# Substitutions in a minibinder against an LprI family protein

The target was a lysozyme inhibitor LprI family protein from Leptothrix ochracea.

Target sequence: MSKSTMIERTSPRLTPLHLVRTLVITSLLTSSVSAFSQRASSGQECFAQGANADARKCLAAMANRSDWVLVQAERDVANSLEQAIEEPMVRQRAVVALESASAAYRRYRQEQCGFQVALAAGGSGATHRRLLCEIALNEERTSQMRSIQGIVQ

Starting binder sequence: SDILEELAGLDPNSFYYDEEDGIVFLALFSDDDDDDDVAVGRFIGYLLSIGFIRNAFTSDGDDINLAIEINRSAKPTAEEIAEIFREAGRRLLS

A model of the two together, with the target as the first chain:
């Protein structure tokens, strides 16, 4: 009796059932696409203002906001760790790990968005690329922080 | 200062107003390296003194980045914010 075929204990082939759910969700999402918020993340608002000269300032303000939101999400995770973990040494290690991960993320963000600037080859779009990169990365990181907070609570 | 002149000509399209949270996100640009920190401090101090804002935060970067918490009782429009900020800039330039 070989048990080497236990690879199928996970059921990724329930994906067809997800396709049925996706079709229902797609119908609902199609109905609510106009309600689906992209205001905080897309930077699309900055280009719809009709004045291309101010898109840089608008993007800079939105990138600033995205960092602000991320800082609040990180604080919320830290507060959740402080309340959820009773053993002081375990709690302190978790908070220090969060601080270390947050610092590493900011170093990564700087390097990745600098790479986007390099891809612009010094053109006038280099600043727009950097700012859009920051917004997108901060949004992804904020989502990760929100997910972690939900687990810790 | 370049910062105060930029504020004196501020356009509502040049900042992001999160009306739900009552926060204005503003990026300012300065080509000279004179007293930017002083100019920002005078601007924030004035807004605090007239009760228009509750608090303000800065962050490091290529730009001067401000997150300004509007006093919630004020509930201004973006144009009203721009006018108050322009008035502050003009007043502090004099």
């Amino acid at each position: 009796m070989s048990k080497s075929t236990m690879i199928e204990r996970t059921s990724p082939r329930l994906t067809p059932l997800h396709l049925v759910r996706t079709l229902v969700i797609t119908s609902l999402l199609t109905s609510s696409v106009s309600a689906f918020s992209q205001r905080a993340s897309s930077g699309q608002e900055c280009f719809a203002q009709g004045a291309n000269a101010d898109a840089r300032k608008c993007l800079a303000a939105m990138a600033n906001r995205s960092d602000w939101v991320l800082v609040q999400a990180e604080r919320d995770v830290a507060n959740s760790l402080e309340q959820a973990i009773e053993e002081p040494m375990v709690r302190q290690r978790a908070v220090v790990a969060l601080e270390s991960a947050s610092a590493a993320y900011r170093r990564y963000r700087q390097e990745q968005c600098g790479f986007q600037v390099a891809l612009a080859a010094g053109g006038s779009g280099a600043t727009h690329r950097r700012l859009l990169c920051e917004i997108a990365l901060n949004e992804e990181r904020t989502s990760q922080m929100r997910s972690i907070q939900g687990i810790v609570q | 200062s370049d910062i105060l002149e930029e504020l004196a000509g501020l356009d509502p399209n040049s900042f992001y107003y999160d009306e739900e949270d009552g926060i204005v996100f503003l990026a300012l640009f300065s080509d000279d390296d004179d007293d930017d920190d002083v100019a920002v401090g005078r601007f924030i101090g004035y807004l605090l003194s007239i009760g228009f804002i509750r608090n303000a935060f800065t962050s490091d970067g290529d730009d001067i980045n401000l997150a300004i918490e509007i006093n919630r009782s004020a509930k201004p429009t973006a144009e009203e914010i721009a006018e108050i900020f322009r008035e502050a800039g003009r007043r502090l330039l004099s």

Nothing was measured at the bench; every structure and outcome described here was a computational prediction.

## Design 1: E69A

Predicted affinity was about the same with E69A. Neither the glutamate nor the alanine at this position on the binder's fourth strand made a lasting contact with the target. Although the binder shifted in the model, the starting sequence remained the template, the best design so far and the basis for the next comparison.

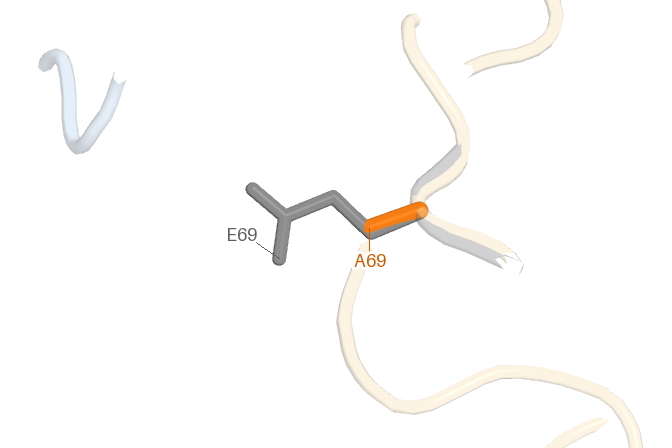
E69A, with the old side chain in gray and the new in orange; target residues, blue in other close-ups, were too distant to draw. Throughout, dashed lines are the polar contacts of just the one model drawn; the text goes by what most predictions agree on, which may be fewer bonds.

## Design 2: D62I

D62I left the modelled interface neither better nor worse. Asp62, in a binder loop, had formed a salt bridge with target Arg130, whereas isoleucine found no regular partner and the binder moved. That salt bridge therefore seemed dispensable in this setting. The template kept Asp62.

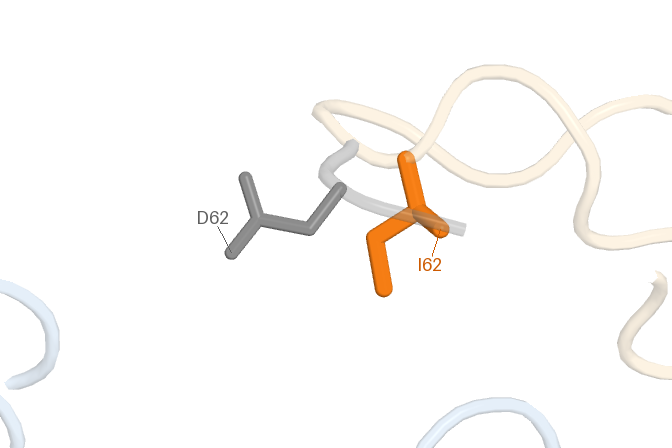
D62I, with the old binder laid onto the new pose and no target residue near enough to show.

## Design 3: L66K

With L66K, predicted affinity was lower. Leu66, on the binder's fourth strand, had made a backbone hydrogen bond to target Asn64, and the lysine variant could not be placed reliably on the target. Lysine has the same backbone groups as leucine, so the old contact did not explain the loss. Leu66 was retained.

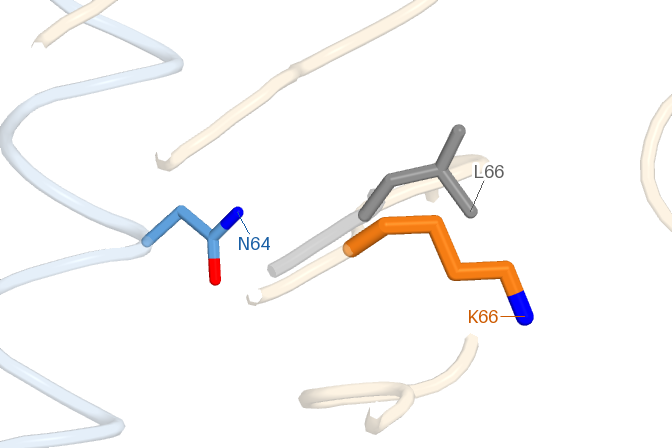
L66K beside target Asn64.

## Design 4: D21M

The modelled interface improved with D21M. Asp21, in a binder loop, had no consistent contact, but methionine lay against target Trp68 as the binder settled into a different position. Its flexible, nonpolar side chain suits the broad surface of an indole ring, and it probably extended the hydrophobic patch that binder Ile23, Phe25, Phe57 and Ala67 formed around that tryptophan. This design became the template.

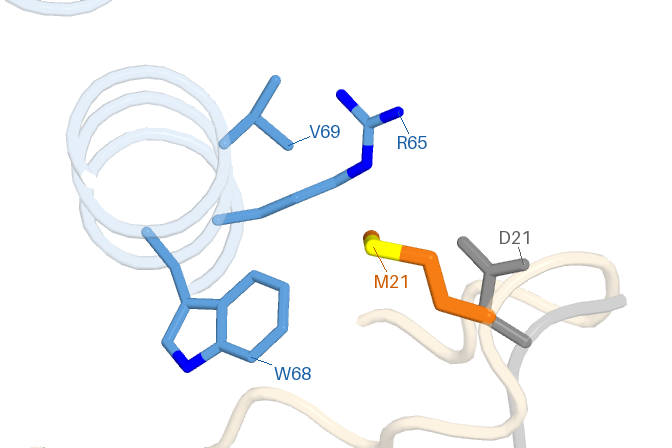
D21M with target Arg65, Trp68 and Val69.

## Design 5: L66R

L66R made no appreciable difference to predicted affinity. Arginine preserved the backbone hydrogen bond to target Asn64. Elsewhere, binder Tyr16 gained contact with target Ala61, while binder Leu26 and Ser59 gained hydrogen bonds to Asn64, all without net benefit. Since arginine was tolerated, positive charge alone seemed a poor explanation for the lysine result, although the templates differed. The substitution was not carried forward.

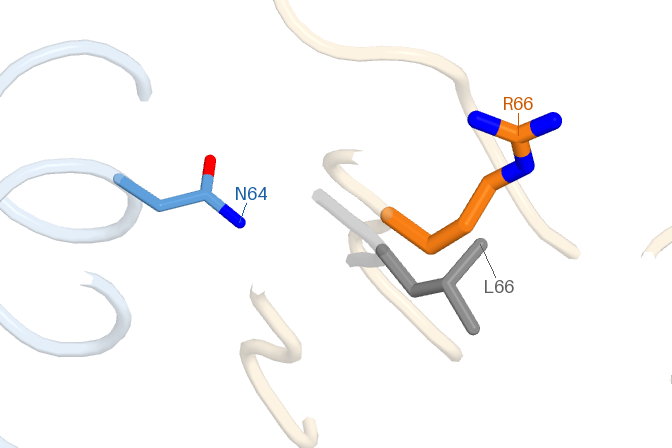
L66R beside target Asn64.

## Design 6: E6P and D63M

When E6P and D63M were combined, the modelled interface deteriorated. Glu6, in the binder's first helix, had formed a salt bridge with target Lys57, which proline only grazed. Asp63, in a binder loop, exchanged a salt bridge with target Arg56 for methionine packing against target Ala60. Binder Asn13 also gained a hydrogen bond to target Gln49.

Removing acidic partners from a basic patch was a plausible cause, and proline can also disturb a helix, but the effects of the two substitutions could not be separated. Neither was kept.

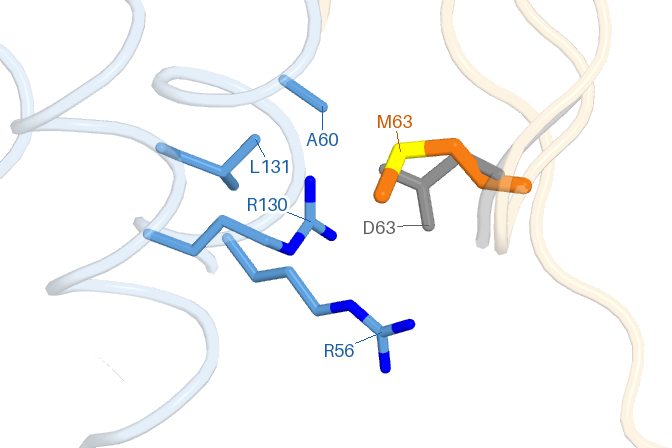
D63M with target Arg56, Ala60, Arg130 and Leu131, the old binder laid onto the new pose.

## Design 7: D2S

After D2S, predicted affinity was essentially unchanged. Position 2, in the binder's first helix, had no persistent contact with the target as either aspartate or serine, so there was presumably little to gain or lose. The template stayed as it was.

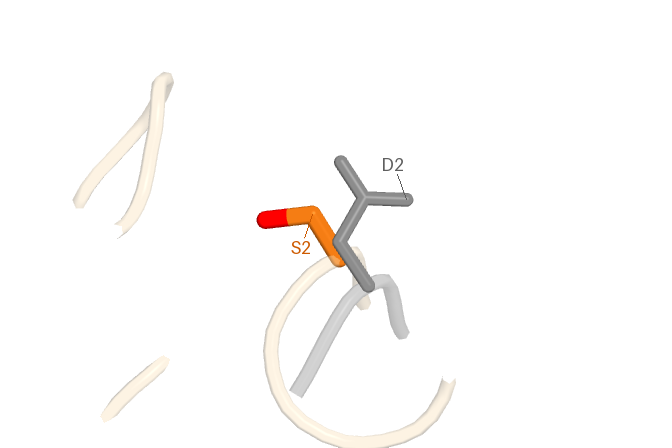
D2S, with no target residue close enough to draw.

## Design 8: F25Q and D63Q

F25Q together with D63Q gave far lower predicted affinity. Phe25, on the binder's second strand, had rested against target Ala61, Asn64, Arg65 and Trp68, and binder Asp63 had paired with target Arg56. The variant had no dependable docked arrangement.

Glutamine offers neither a flat hydrophobic face nor a negative charge, so lost packing, lost charge pairing or both could have been responsible. Both substitutions were discarded.

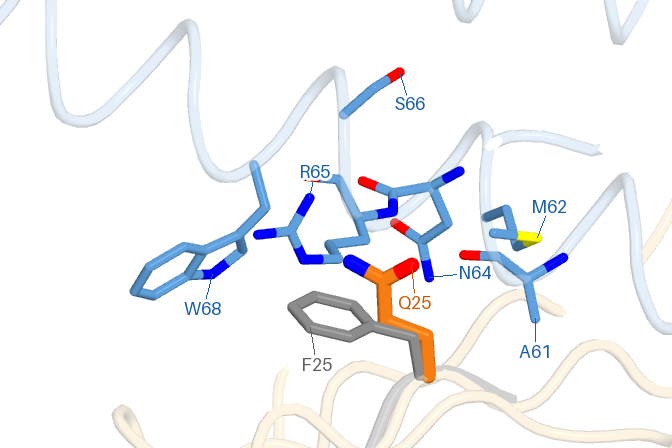
F25Q laid onto the earlier pose, with target Ala61, Met62, Asn64, Arg65, Ser66 and Trp68.

## Design 9: D18N

The modelled interface deteriorated sharply with D18N. Asp18, on the binder's first strand, had made a salt bridge with target Arg65, and with asparagine the binder's placement became uncertain. Asparagine is nearly the same size as aspartate but neutral, which pointed to the charge as the important feature. Salt bridges evidently differed in value, since the one at binder Asp62 had been removed without penalty. Asp18 stayed.

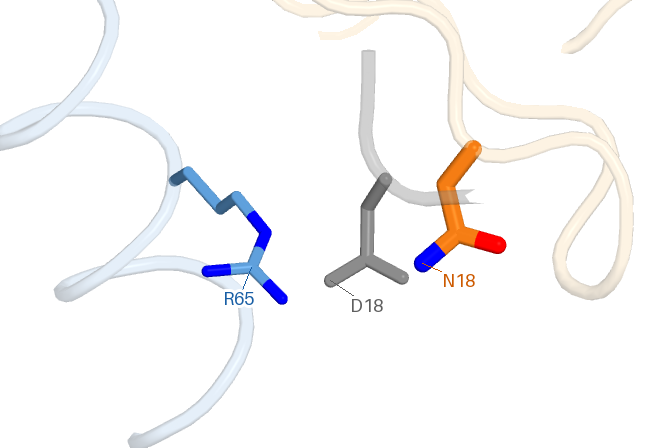
D18N beside target Arg65.

## Design 10: S14D

Predicted affinity was higher with S14D. Serine in this binder loop had touched target Lys57, and aspartate did the same, so the contacts alone did not account for the gain. A negative charge near the lysine may have been favorable even without a defined salt bridge. Asp14 joined Met21 in the template.

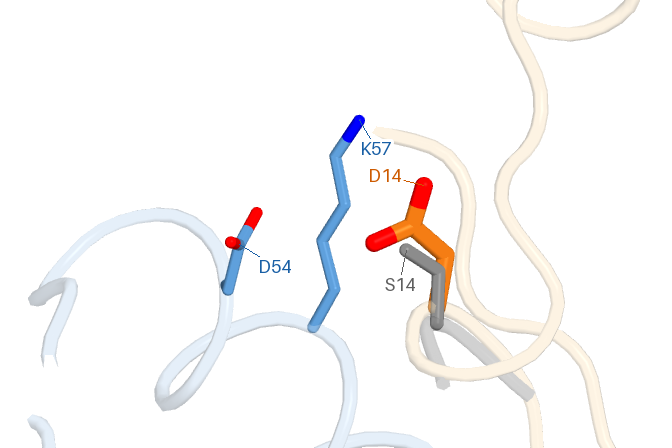
S14D with target Asp54 and Lys57.

## Design 11: D14L

D14L lowered predicted affinity. Leucine maintained the contact with target Lys57 and also reached target Asp54, but it put a hydrocarbon side chain against charged residues. Taken with the serine result, this suggested that charge complementarity mattered more here than extra contact. The template retained Asp14.

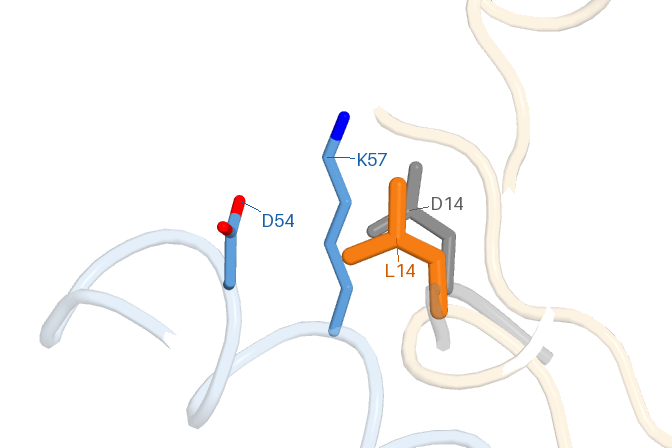
D14L with target Asp54 and Lys57.

## Design 12: M21Y

With M21Y, the modelled interface deteriorated. In the template, binder Met21 lay against both Trp68 and Val69 of the target. Tyrosine touched only Trp68, the binder shifted, and binder Phe57 and Ala67 lost their own contacts with the tryptophan. The rigid, bulky ring probably fitted this patch less well than methionine, which was adaptable and also supplied nonpolar surface that the original aspartate lacked. Met21 was kept.

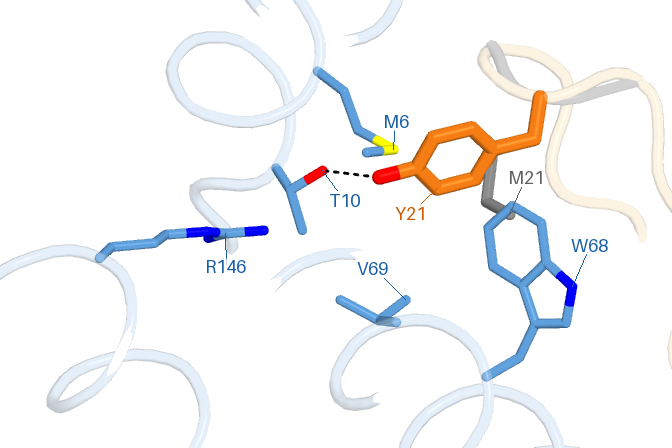
M21Y with target residues including Trp68 and Val69, the old binder laid onto the new pose.

## Design 13: N65A

Predicted affinity held roughly steady with N65A. On the binder's fourth strand, alanine sat against target Asn64 as asparagine had, suggesting that the binder's amide group added little there. The substitution was not adopted.

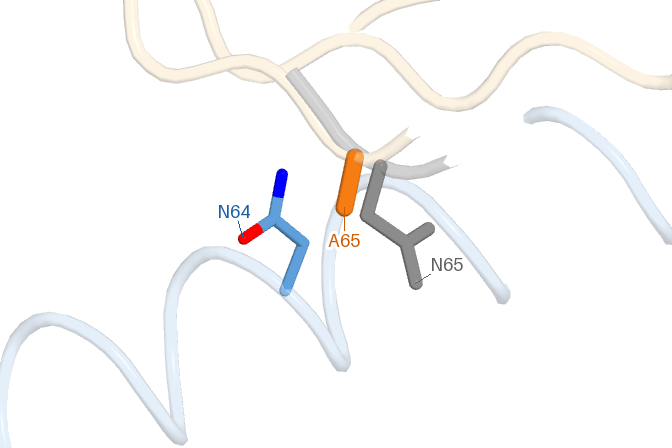
N65A beside target Asn64.

## Design 14: Y16V and F29D

The pair Y16V and F29D gave far higher predicted affinity. On the binder's first strand, Tyr16 had contacted target Met62 and Arg65, whereas the smaller valine sat against target Ala61 and Met62. In a binder loop, Phe29 had leaned on target Arg56 and Lys57, and aspartate formed salt bridges with both.

Other contacts changed too. Binder Asp18 gained packing against target Arg65, and binder Asp62 and Asp63 regained salt bridges with target Arg130 and Arg56, respectively. Binder Ala27 lost contact with target Ala60.

Valine favors strands and plausibly suited its nonpolar neighbors, while aspartate matched the charge of the basic patch. Neither substitution was tested alone, so the credit belonged to the pair. Both entered the template.

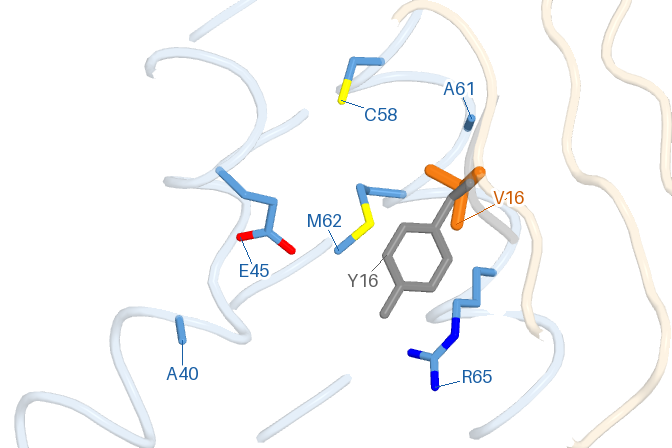
Y16V with target residues including Ala61, Met62 and Arg65.

## Design 15: F25D

F25D caused the modelled interface to deteriorate severely. Binder Phe25 had been nestled among target Ala61, Asn64, Arg65 and Trp68, and with aspartate no trustworthy complex emerged. Even with an arginine nearby, a small charged group apparently could not replace the ring's packing, and burying it would probably have been costly. This agreed with the earlier design containing F25Q, and Phe25 was retained.

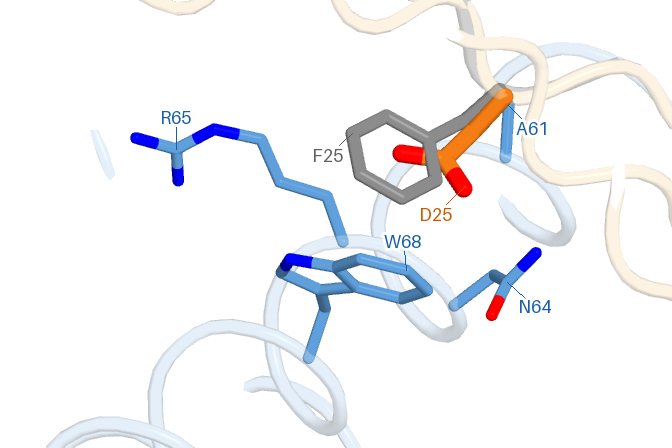
F25D laid onto the earlier pose, with target Ala61, Asn64, Arg65 and Trp68.

## The final design: S14D, Y16V, D21M and F29D

Design 14 was the best overall, carrying S14D, Y16V, D21M and F29D. Its interface was modelled with confidence, and its predicted affinity was far higher than that of the starting binder.

Final binder sequence: SDILEELAGLDPNDFVYDEEMGIVFLALDSDDDDDDDVAVGRFIGYLLSIGFIRNAFTSDGDDINLAIEINRSAKPTAEEIAEIFREAGRRLLS

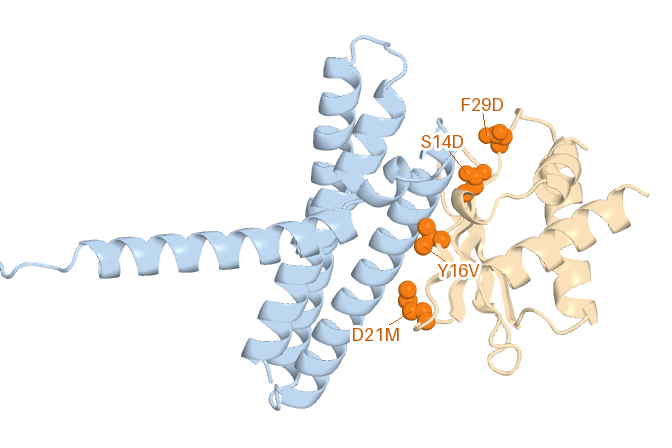
The final complex, with the target in pale blue, the binder in pale orange and the side chains changed from the start as orange spheres.

## What the target wanted from a binder

The predictions favored hydrophobic packing around target Trp68, supplied by binder Met21, Ile23, Phe25, Phe57 and Ala67. Of the residues tried, aromatic phenylalanine served best at position 25 and flexible methionine at position 21.

They also favored acidic side chains facing the target's basic residues, most clearly binder Asp18 against target Arg65 and binder Asp14 near target Lys57. Binder Asp29, bridging target Arg56 and Lys57, was favored in combination with a compact Val16 against target Ala61 and Met62. Binder Glu6, Asp62 and Asp63 supplied further salt bridges, although Asp62 was replaceable in the starting design and the other two were changed only in double substitutions.

On the binder, the predictions argued against neutralizing Asp18, making position 25 polar, or introducing tyrosine at 21, leucine at 14, lysine at 66 or the E6P and D63M pair. Added contacts did not by themselves bring higher predicted affinity; the gains came with side chains that appeared to match the local charge and shape of the target.